The target is a gp53-like domain-containing protein from Bacteroides, possibly just one domain of it: SSLGTKAAQIKEQNLGQNGYRKYEDGLLIQWGYMSPNSMNSTTGEQNVFLSTSFYNDTYTVITTVISSHTLPIVKEIVKKYTSYFITKSIQYGTIAGESYGWFAIDKWKL

The starting design is an 88-residue minibinder: MKKNKKIPIVIKQGDNYQYFDVKTKKIYDLEDFLKEEIDEDDIYIYIYNDKKKLKAEAFDGKGEILREEDLTFIELAEFILKVIDENL

Here is the predicted structure of the unmutated complex.
């Protein structure tokens, strides 16, 4: 029998390095790791494809640059779509590609 | 019967605070979120996103439940999932 609430029931998940968990109540948590390999070297923009879609574009994203203390590269979230978002490196001098992690949370249904 | 009715997630990124209410999926300022809806059984998940360090804490009215430091984002996800799984 179900001893948890409906909110705690897992609908589906993939717990890899770029992964997610959907709950039956609509909660969706996703995460991942990005290298700079696909970053546009002129604009600093990079598409980050989600493992699964959010319901809409209101999800919250946090990022952190993992690899360097000496280049203060900040990842701006330029635009969000249901299945991907766009980061942009904010540079103090040059665009120097940095790997970063990200975490996103919201809903996959209402 | 139920131990907890909601799990507010508070995200601290640098000097900024955001919080995410798991139930409504809305972002509030922390003060509005914590006003009069706090139940002693509510579980708070604090996430500290420092450029060099990622930390997470879970606590309720009785004290600390779980704390981890130097997390990767996959470990952060696992932390949050563990708190949800053990307390919903």
């Amino acid at each position: 029998s179900s001893l948890g609430t409906k909110a705690a029931q897992i609908k589906e998940q993939n717990l890899g390095q770029n992964g997610y968990r959907k709950y039956e109540d609509g909660l969706l948590i996703q995460w991942g790791y990005m290298s700079p390999n696909s970053m546009n070297s002129t604009t600093g923009e990079q598409n980050v494809f989600l493992s699964t879609s959010f319901y809409n574009d209101t999800y919250t994203v946090i990022t952190t640059v993992i690899s360097s203390h000496t280049l203060p590269i900040v990842k701006e979230i330029v635009k969000k779509y249901t299945s991907y978002f766009i980061t942009k490196s904010i540079q103090y001098g040059t665009i120097a590609g940095e790997s970063y992690g990200w975490f996103a949370i919201d809903k996959w249904k209402l | 019967m139920k131990k907890n009715k909601k799990i507010p997630i508070v995200i601290k990124q640098g000097d900024n605070y955001q919080y995410f209410d798991v139930k409504t999926k809305k972002i509030y300022d922390l003060e509005d979120f914590l006003k009069e809806e706090i139940d002693e059984d509510d579980i708070y998940i604090y996430i500290y996103n420092d450029k060099k360090k990622l930390k997470a804490e879970a606590f309720d009215g009785k004290g600390e439940i779980l704390r981890e430091e130097d997390l990767t984002f996959i470990e952060l996800a696992e932390f949050i999932l563990k708190v949800i799984d053990e307390n919903l």

The site is mostly β-strand, with a hydrophobic face that includes target Leu27, Trp31, Ile62, Phe103 and Ile105, alongside charged residues such as Arg21, Asp25 and Asp106. The binder lays its second helix, from Phe73 to Asp85, across this face and adds contacts from its strands and loops. All structures and binding effects here are computed, not measured. Each candidate is compared with the parent sequence, meaning the best design so far, and residues belong to the binder unless marked as the target's.

## Candidate 1: F73W/A77G/L81V/D85K

Binding-wise, this variant is predicted to be severely impaired. In the parent sequence, Phe73 lies against target Gly101 to Phe103, Ala77 meets target Trp31, and Leu81 and Asp85 engage target Arg21. The variant cannot be placed reliably. Putting lysine opposite arginine is one plausible cause and helix-loosening glycine another, but their effects can't be separated.

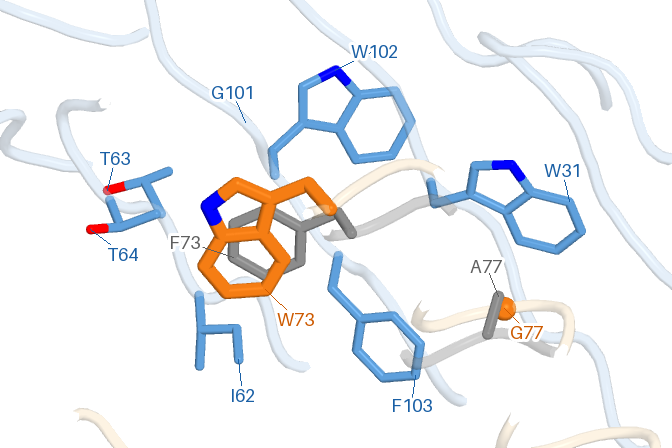
F73W and A77G overlaid on the parent pose, with old side chains gray, new ones orange and target residues, including Trp31 and Phe103, blue. The close-ups each come from a single predicted structure, whose polar contacts are dashed; the text counts only contacts that most of the models share.

## Candidate 2: K2Q/D85V

Relative to the parent sequence, predicted binding deteriorates with K2Q/D85V. Lys2 originally touches target Thr5, and Asp85 forms a salt bridge with target Arg21. No dependable binding mode emerges for the variant. Valine cannot make that charge pair, which may be the cost, though K2Q could contribute.

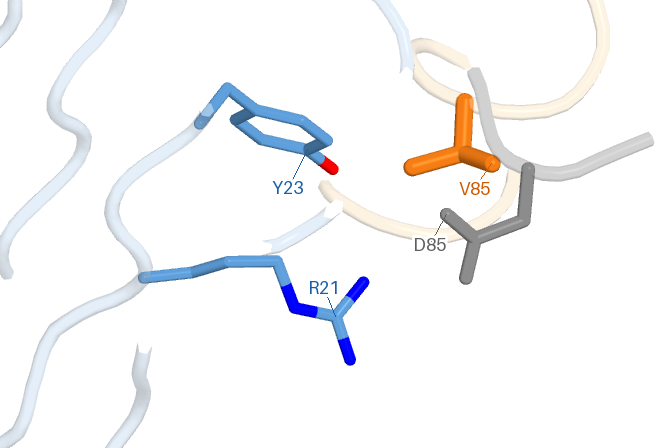
D85V beside target Arg21 and Tyr23.

## Candidate 3: Q13Y/K25R

The binder bearing Q13Y/K25R is expected to stick about as well as the parent sequence. Position 13 only grazes the target with either residue. Arg25 makes a salt bridge to target Asp106 in place of lysine's packing against target Leu27, Asp106 and Lys107, perhaps an even trade. Neither mutation is kept.

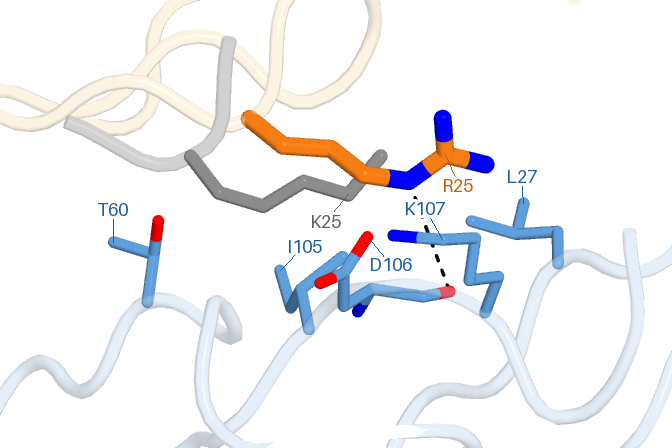
K25R near target Leu27, Asp106 and Lys107, with the old binder overlaid on the new pose.

## Candidate 4: F73M/I80L

In terms of modelled binding, the F73M/I80L variant is improved. Met73 keeps the ring's contacts with target Thr64 and Gly101 to Phe103, and also reaches target Ile62 and Thr63. A flexible chain may follow this surface better than a rigid ring. Leu80 rests on target Phe103, as isoleucine does. Both mutations carry forward.

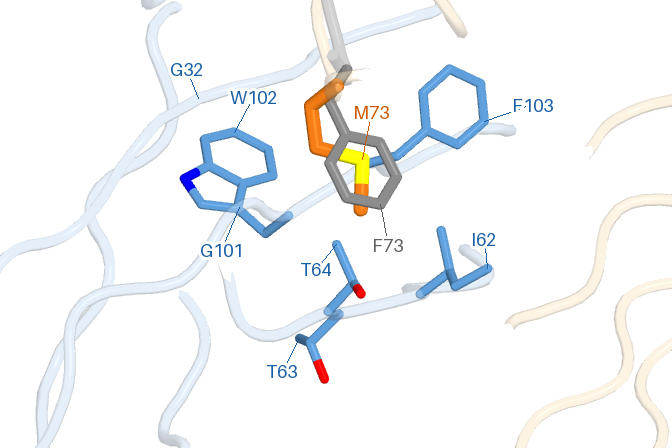
F73M among target Ile62, Thr64, Gly101 and Phe103.

## Candidate 5: M73F

With M73F, computed binding falls below that of the parent sequence. The restored ring sits against target Tyr33, Tyr100 and Gly101, giving up the target's Ile62 to Thr64 stretch. The binder shifts, and Lys25 loses a salt bridge to target Asp25. Since Leu80 stays, this reversion shows that methionine is favored over phenylalanine in this background.

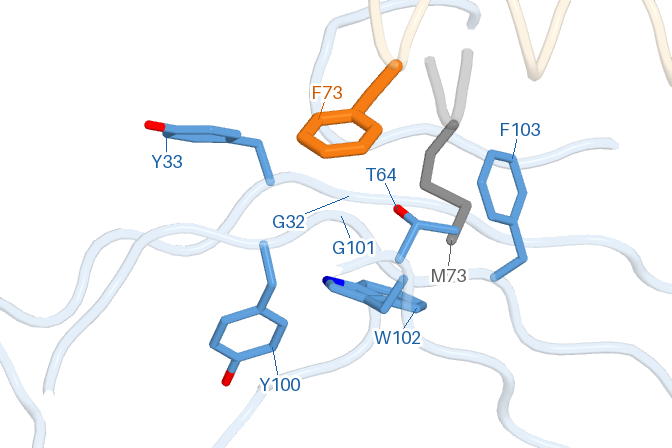
M73F near target Tyr33, Tyr100 and Gly101.

## Candidate 6: F20I/V22E/K25R/I47T

The binder carrying these mutations is predicted to hold on far worse than the parent sequence. Beforehand, Phe20 covers target Leu27 and Ile105, Val22 brushes the same pair, Lys25 pairs with target Asp25, and Ile47 skims target Ile62. The variant has no trustworthy placement. Smaller or more polar side chains probably suit this greasy surface poorly.

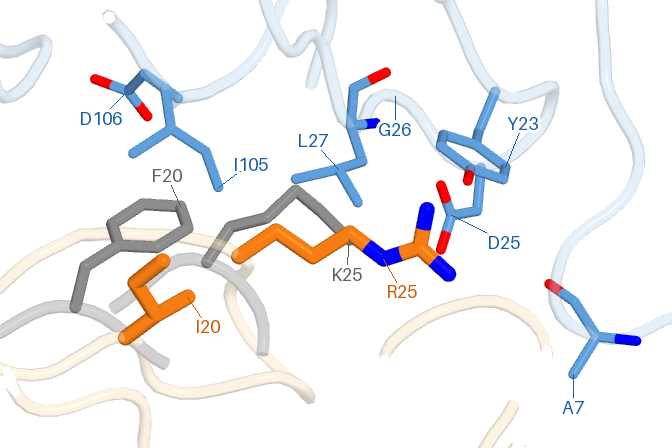
K25R and F20I overlaid on the parent pose, near target Asp25, Leu27 and Ile105.

## Candidate 7: M73I

Binding-wise, the M73I variant is predicted to be improved. Ile73 retains target Thr64, Gly101 and Trp102, while exchanging target Ile62, Thr63 and Phe103 for Trp31 and Tyr33. Asn49 also gains a hydrogen bond to the backbone of target Thr63. The compact, branched side chain may let the neighboring strand settle closer. Ile73 is kept.

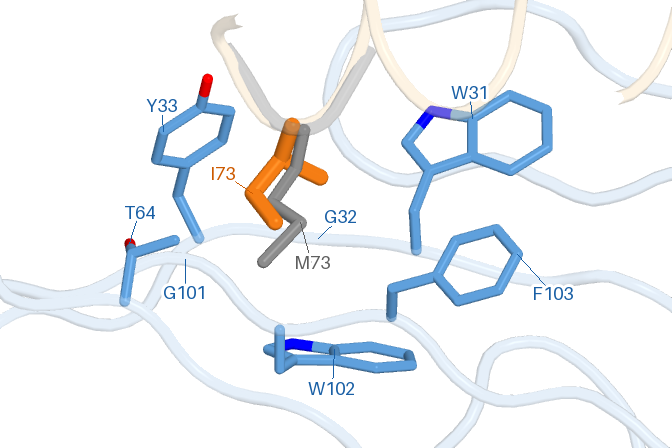
M73I against target Trp31, Tyr33, Thr64 and Trp102.

## Candidate 8: V22L/E57K/I74Q/L88M

Relative to the parent sequence, expected binding improves with this set. Position 88 goes from packing against target Ala8 to a backbone-to-backbone hydrogen bond with it. Positions 22 and 74 remain glancing contacts, and 57 has no lasting contact either way. Elsewhere, Gln13 gains a hydrogen bond to the backbone of target Lys75, and Lys25 a backbone hydrogen bond to target Lys107. The benefit may be indirect, and no single mutation can claim it. All four carry forward.

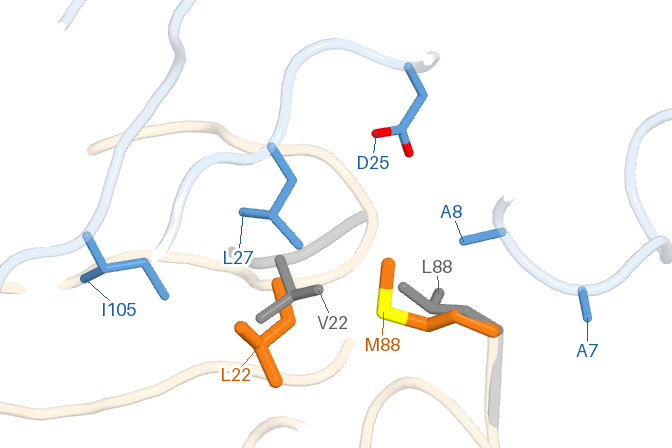
L88M and V22L with target Ala8, Leu27 and Ile105.

## Candidate 9: K52D

The binder bearing K52D is modelled as sticking better than the parent sequence. Lys52, in a loop, contacts target Ser67 and hydrogen-bonds to the backbone of target His69, whereas Asp52 merely brushes target Val65. The contacts don't explain the gain. Asp52 joins the parent sequence.

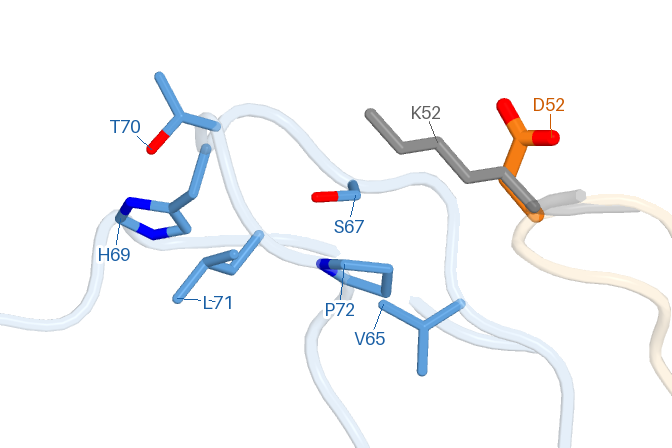
K52D near target Val65, Ser67 and His69.

## Candidate 10: L30T/I73M

For predicted binding, the L30T/I73M variant is badly impaired. Met73 now contacts target Gly101 and Phe103, losing isoleucine's hold on target Trp31, Thr64 and Trp102. The binder moves, and Gln13 loses its bond to target Lys75. This agrees with the earlier preference for isoleucine, although Thr30, which makes no steady target contact, could also unsettle the first helix.

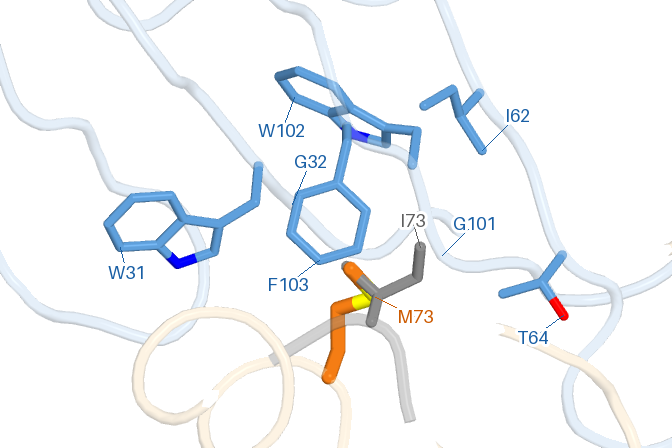
I73M with target Trp31, Thr64, Gly101 and Phe103.

## Candidate 11: D52Y/L54I/A77V/D85Q

Against the parent sequence, computed binding deteriorates sharply with these mutations. Tyr52 adds a backbone hydrogen bond to target Thr64 and packing against target Val65, Ser68 and Pro72. However, Ile54 loses target Ile62, and Gln85 gives up the salt bridge to target Arg21. Val77 keeps alanine's partners. The new loop contacts apparently cannot offset the other changes.

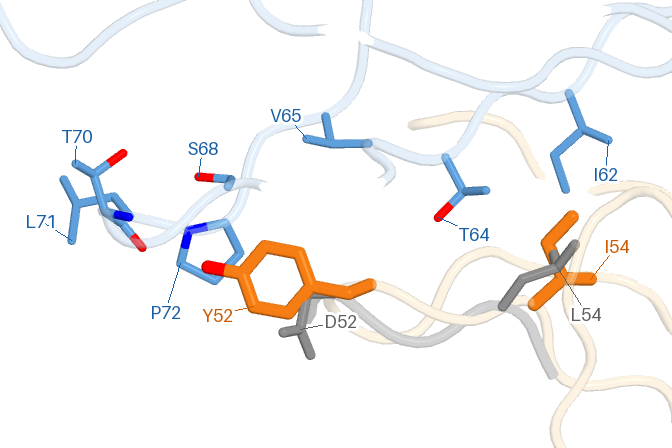
D52Y and L54I near target Ile62, Thr64, Val65 and Pro72.

## Candidate 12: K25G/A77L/V83F/D85E

This binder is expected to stick far less well than the parent sequence. Its position on the target is uncertain, so only the old contacts offer clues. Glycine removes the Lys25 salt bridge to target Asp25, leucine may crowd the spot where Ala77 meets target Trp31 and Phe103, and glutamate lengthens the side chain paired with target Arg21. Val83 has no stable contact to lose.

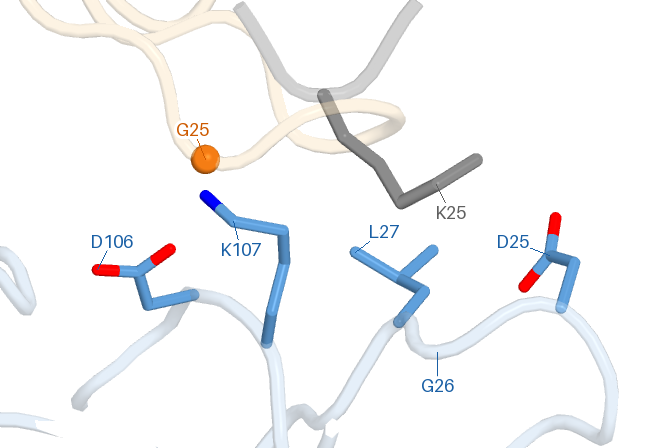
K25G overlaid on the parent pose, beside target Asp25, Leu27 and Lys107.

## Candidate 13: Q74P

Binding-wise, the Q74P variant is predicted to be heavily impaired. Gln74 only skims target Gly16, Gln17 and Trp31, and proline loses even that. Farther away, Gln13 loses hydrogen bonds to target Thr63 and Lys75. Proline restricts the backbone and lacks an amide hydrogen, so it may distort the second helix and alter how the binder sits.

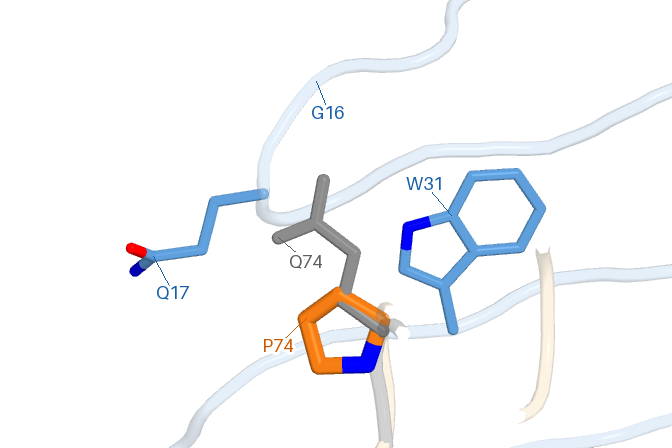
Q74P near target Gly16, Gln17 and Trp31.

## Candidate 14: L22Y

With L22Y, modelled binding drops steeply from the parent sequence. Leu22 lightly touches target Leu27 and Ile105, while tyrosine packs against target Asp25 and Leu27. Some contacts appear elsewhere, but Gln13 again loses its hydrogen bonds to target Thr63 and Lys75. The larger ring plausibly gains local packing at the expense of the first strand's alignment.

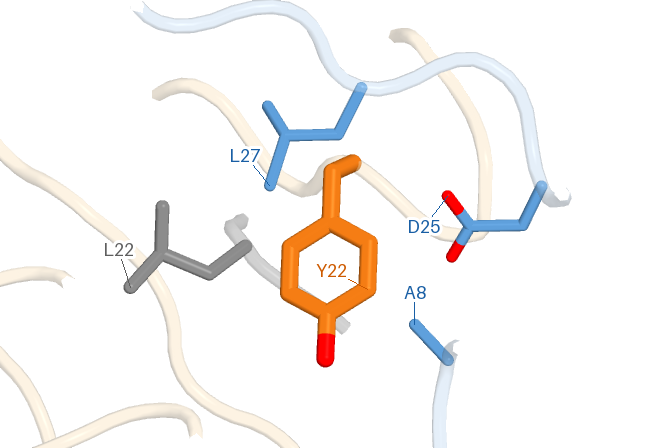
L22Y near target Asp25 and Leu27, with the old binder overlaid on the new pose.

## Candidate 15: I27K/R67Y

The binder bearing I27K/R67Y is predicted to stick better than the parent sequence. Ile27 hardly engages the target, but Lys27 hydrogen-bonds to target Thr58, including its backbone, and forms a salt bridge with target Asp106. That seems to outweigh the like charge of nearby target Lys107. Position 67 makes no lasting contact, so I27K is the likelier contributor, though it isn't tested alone. Both are kept.

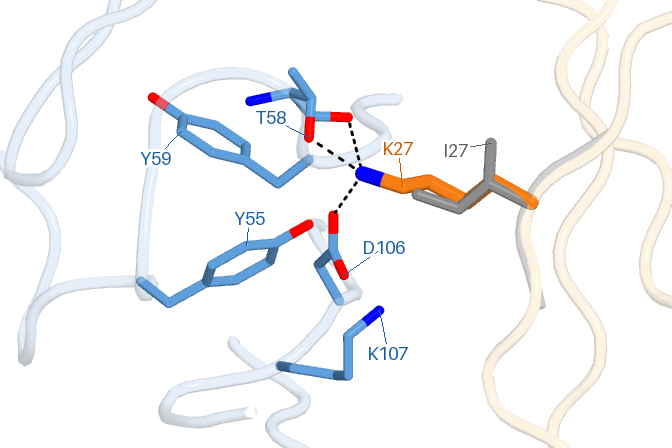
I27K with target Thr58, Asp106 and Lys107.

## Candidate 16: F20N/L22F/L81W/M88S

In computed binding, this variant is greatly impaired. No reliable complex emerges. Asparagine removes the Phe20 ring from target Leu27 and Ile105, and tryptophan may be too bulky where Leu81 meets target Arg21 and Tyr23. Phe22 could repeat the trouble seen with tyrosine, while Ser88 could in principle keep the backbone bond to target Ala8.

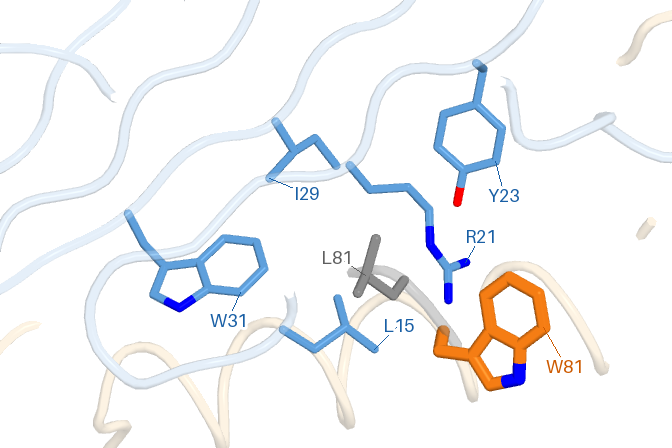
L81W overlaid on the parent pose, near target Arg21, Tyr23 and Trp31.

## Candidate 17: F20V

Relative to the parent sequence, predicted binding weakens with F20V. Phe20 spans target Leu27, Ile105 and Asp106, whereas valine just reaches Ile105. The backbone hydrogen bonds from Lys25 to target Lys107 and from Gln74 to target Tyr33 also disappear. Hydrophobicity alone seems insufficient here without the ring's reach, and Phe20 stays.

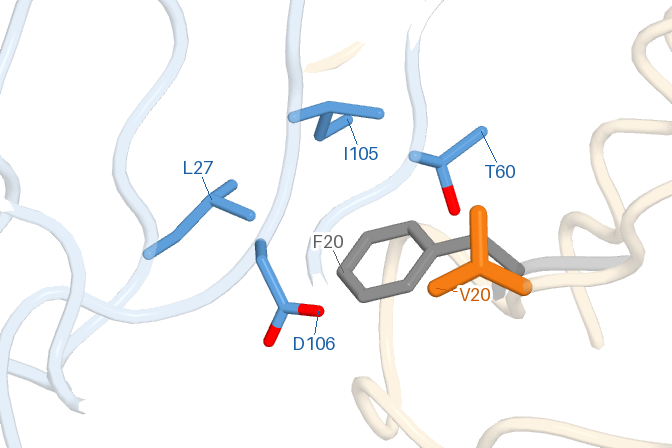
F20V beside target Leu27, Ile105 and Asp106.

## The final design and what the target wants

Candidate 15 is the best overall, carrying V22L/I27K/K52D/E57K/R67Y/F73I/I74Q/I80L/L88M. It has a confidently modelled interface and is predicted to bind far better than the starting design.

Its sequence is: MKKNKKIPIVIKQGDNYQYFDLKTKKKYDLEDFLKEEIDEDDIYIYIYNDKDKLKAKAFDGKGEILYEEDLTIQELAEFLLKVIDENM

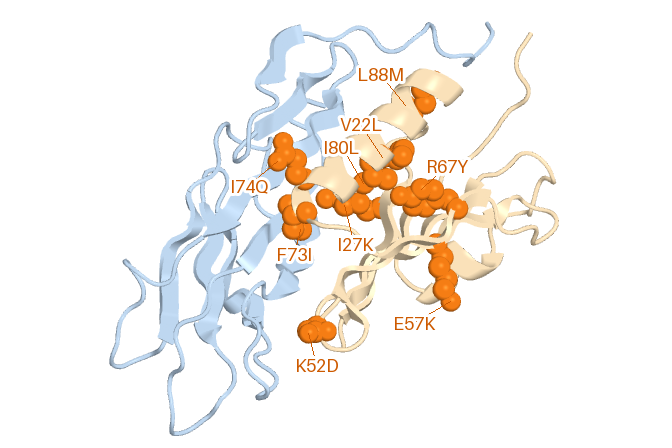
The final complex, with the target pale blue, the binder pale orange and side chains that differ from the start as orange spheres.

The predictions favor a hydrophobic helix face over the target's aromatic residues. At position 73, beside target Trp31 and Thr64, isoleucine beats methionine, which beats phenylalanine. Leu76, Ala77 and Leu80 cover target Phe103, and Leu81 and Ile84 meet target Tyr23. Next to the helix, a large hydrophobic side chain such as Phe20 is favored over target Leu27 and Ile105.

Around that core, the predictions favor complementary charges: Asp85 for target Arg21, Lys25 for target Asp25, and Lys27 for target Asp106. Every candidate replacing Asp85 fares worse, though always with other mutations present. Gln13, Gln18 and Asn49 supply amides that hydrogen-bond to the target's strand backbones. Aspartate is preferred to lysine at 52, for reasons the contacts leave open.

The predictions argue against proline at 74, tyrosine at 22 and a small side chain at 20. More tentatively, since the evidence comes from combined mutations, they discourage resizing Ala77 or Leu81. They also suggest judging any new contact by what happens across the whole interface, because added local packing can come with lost hydrogen bonds elsewhere.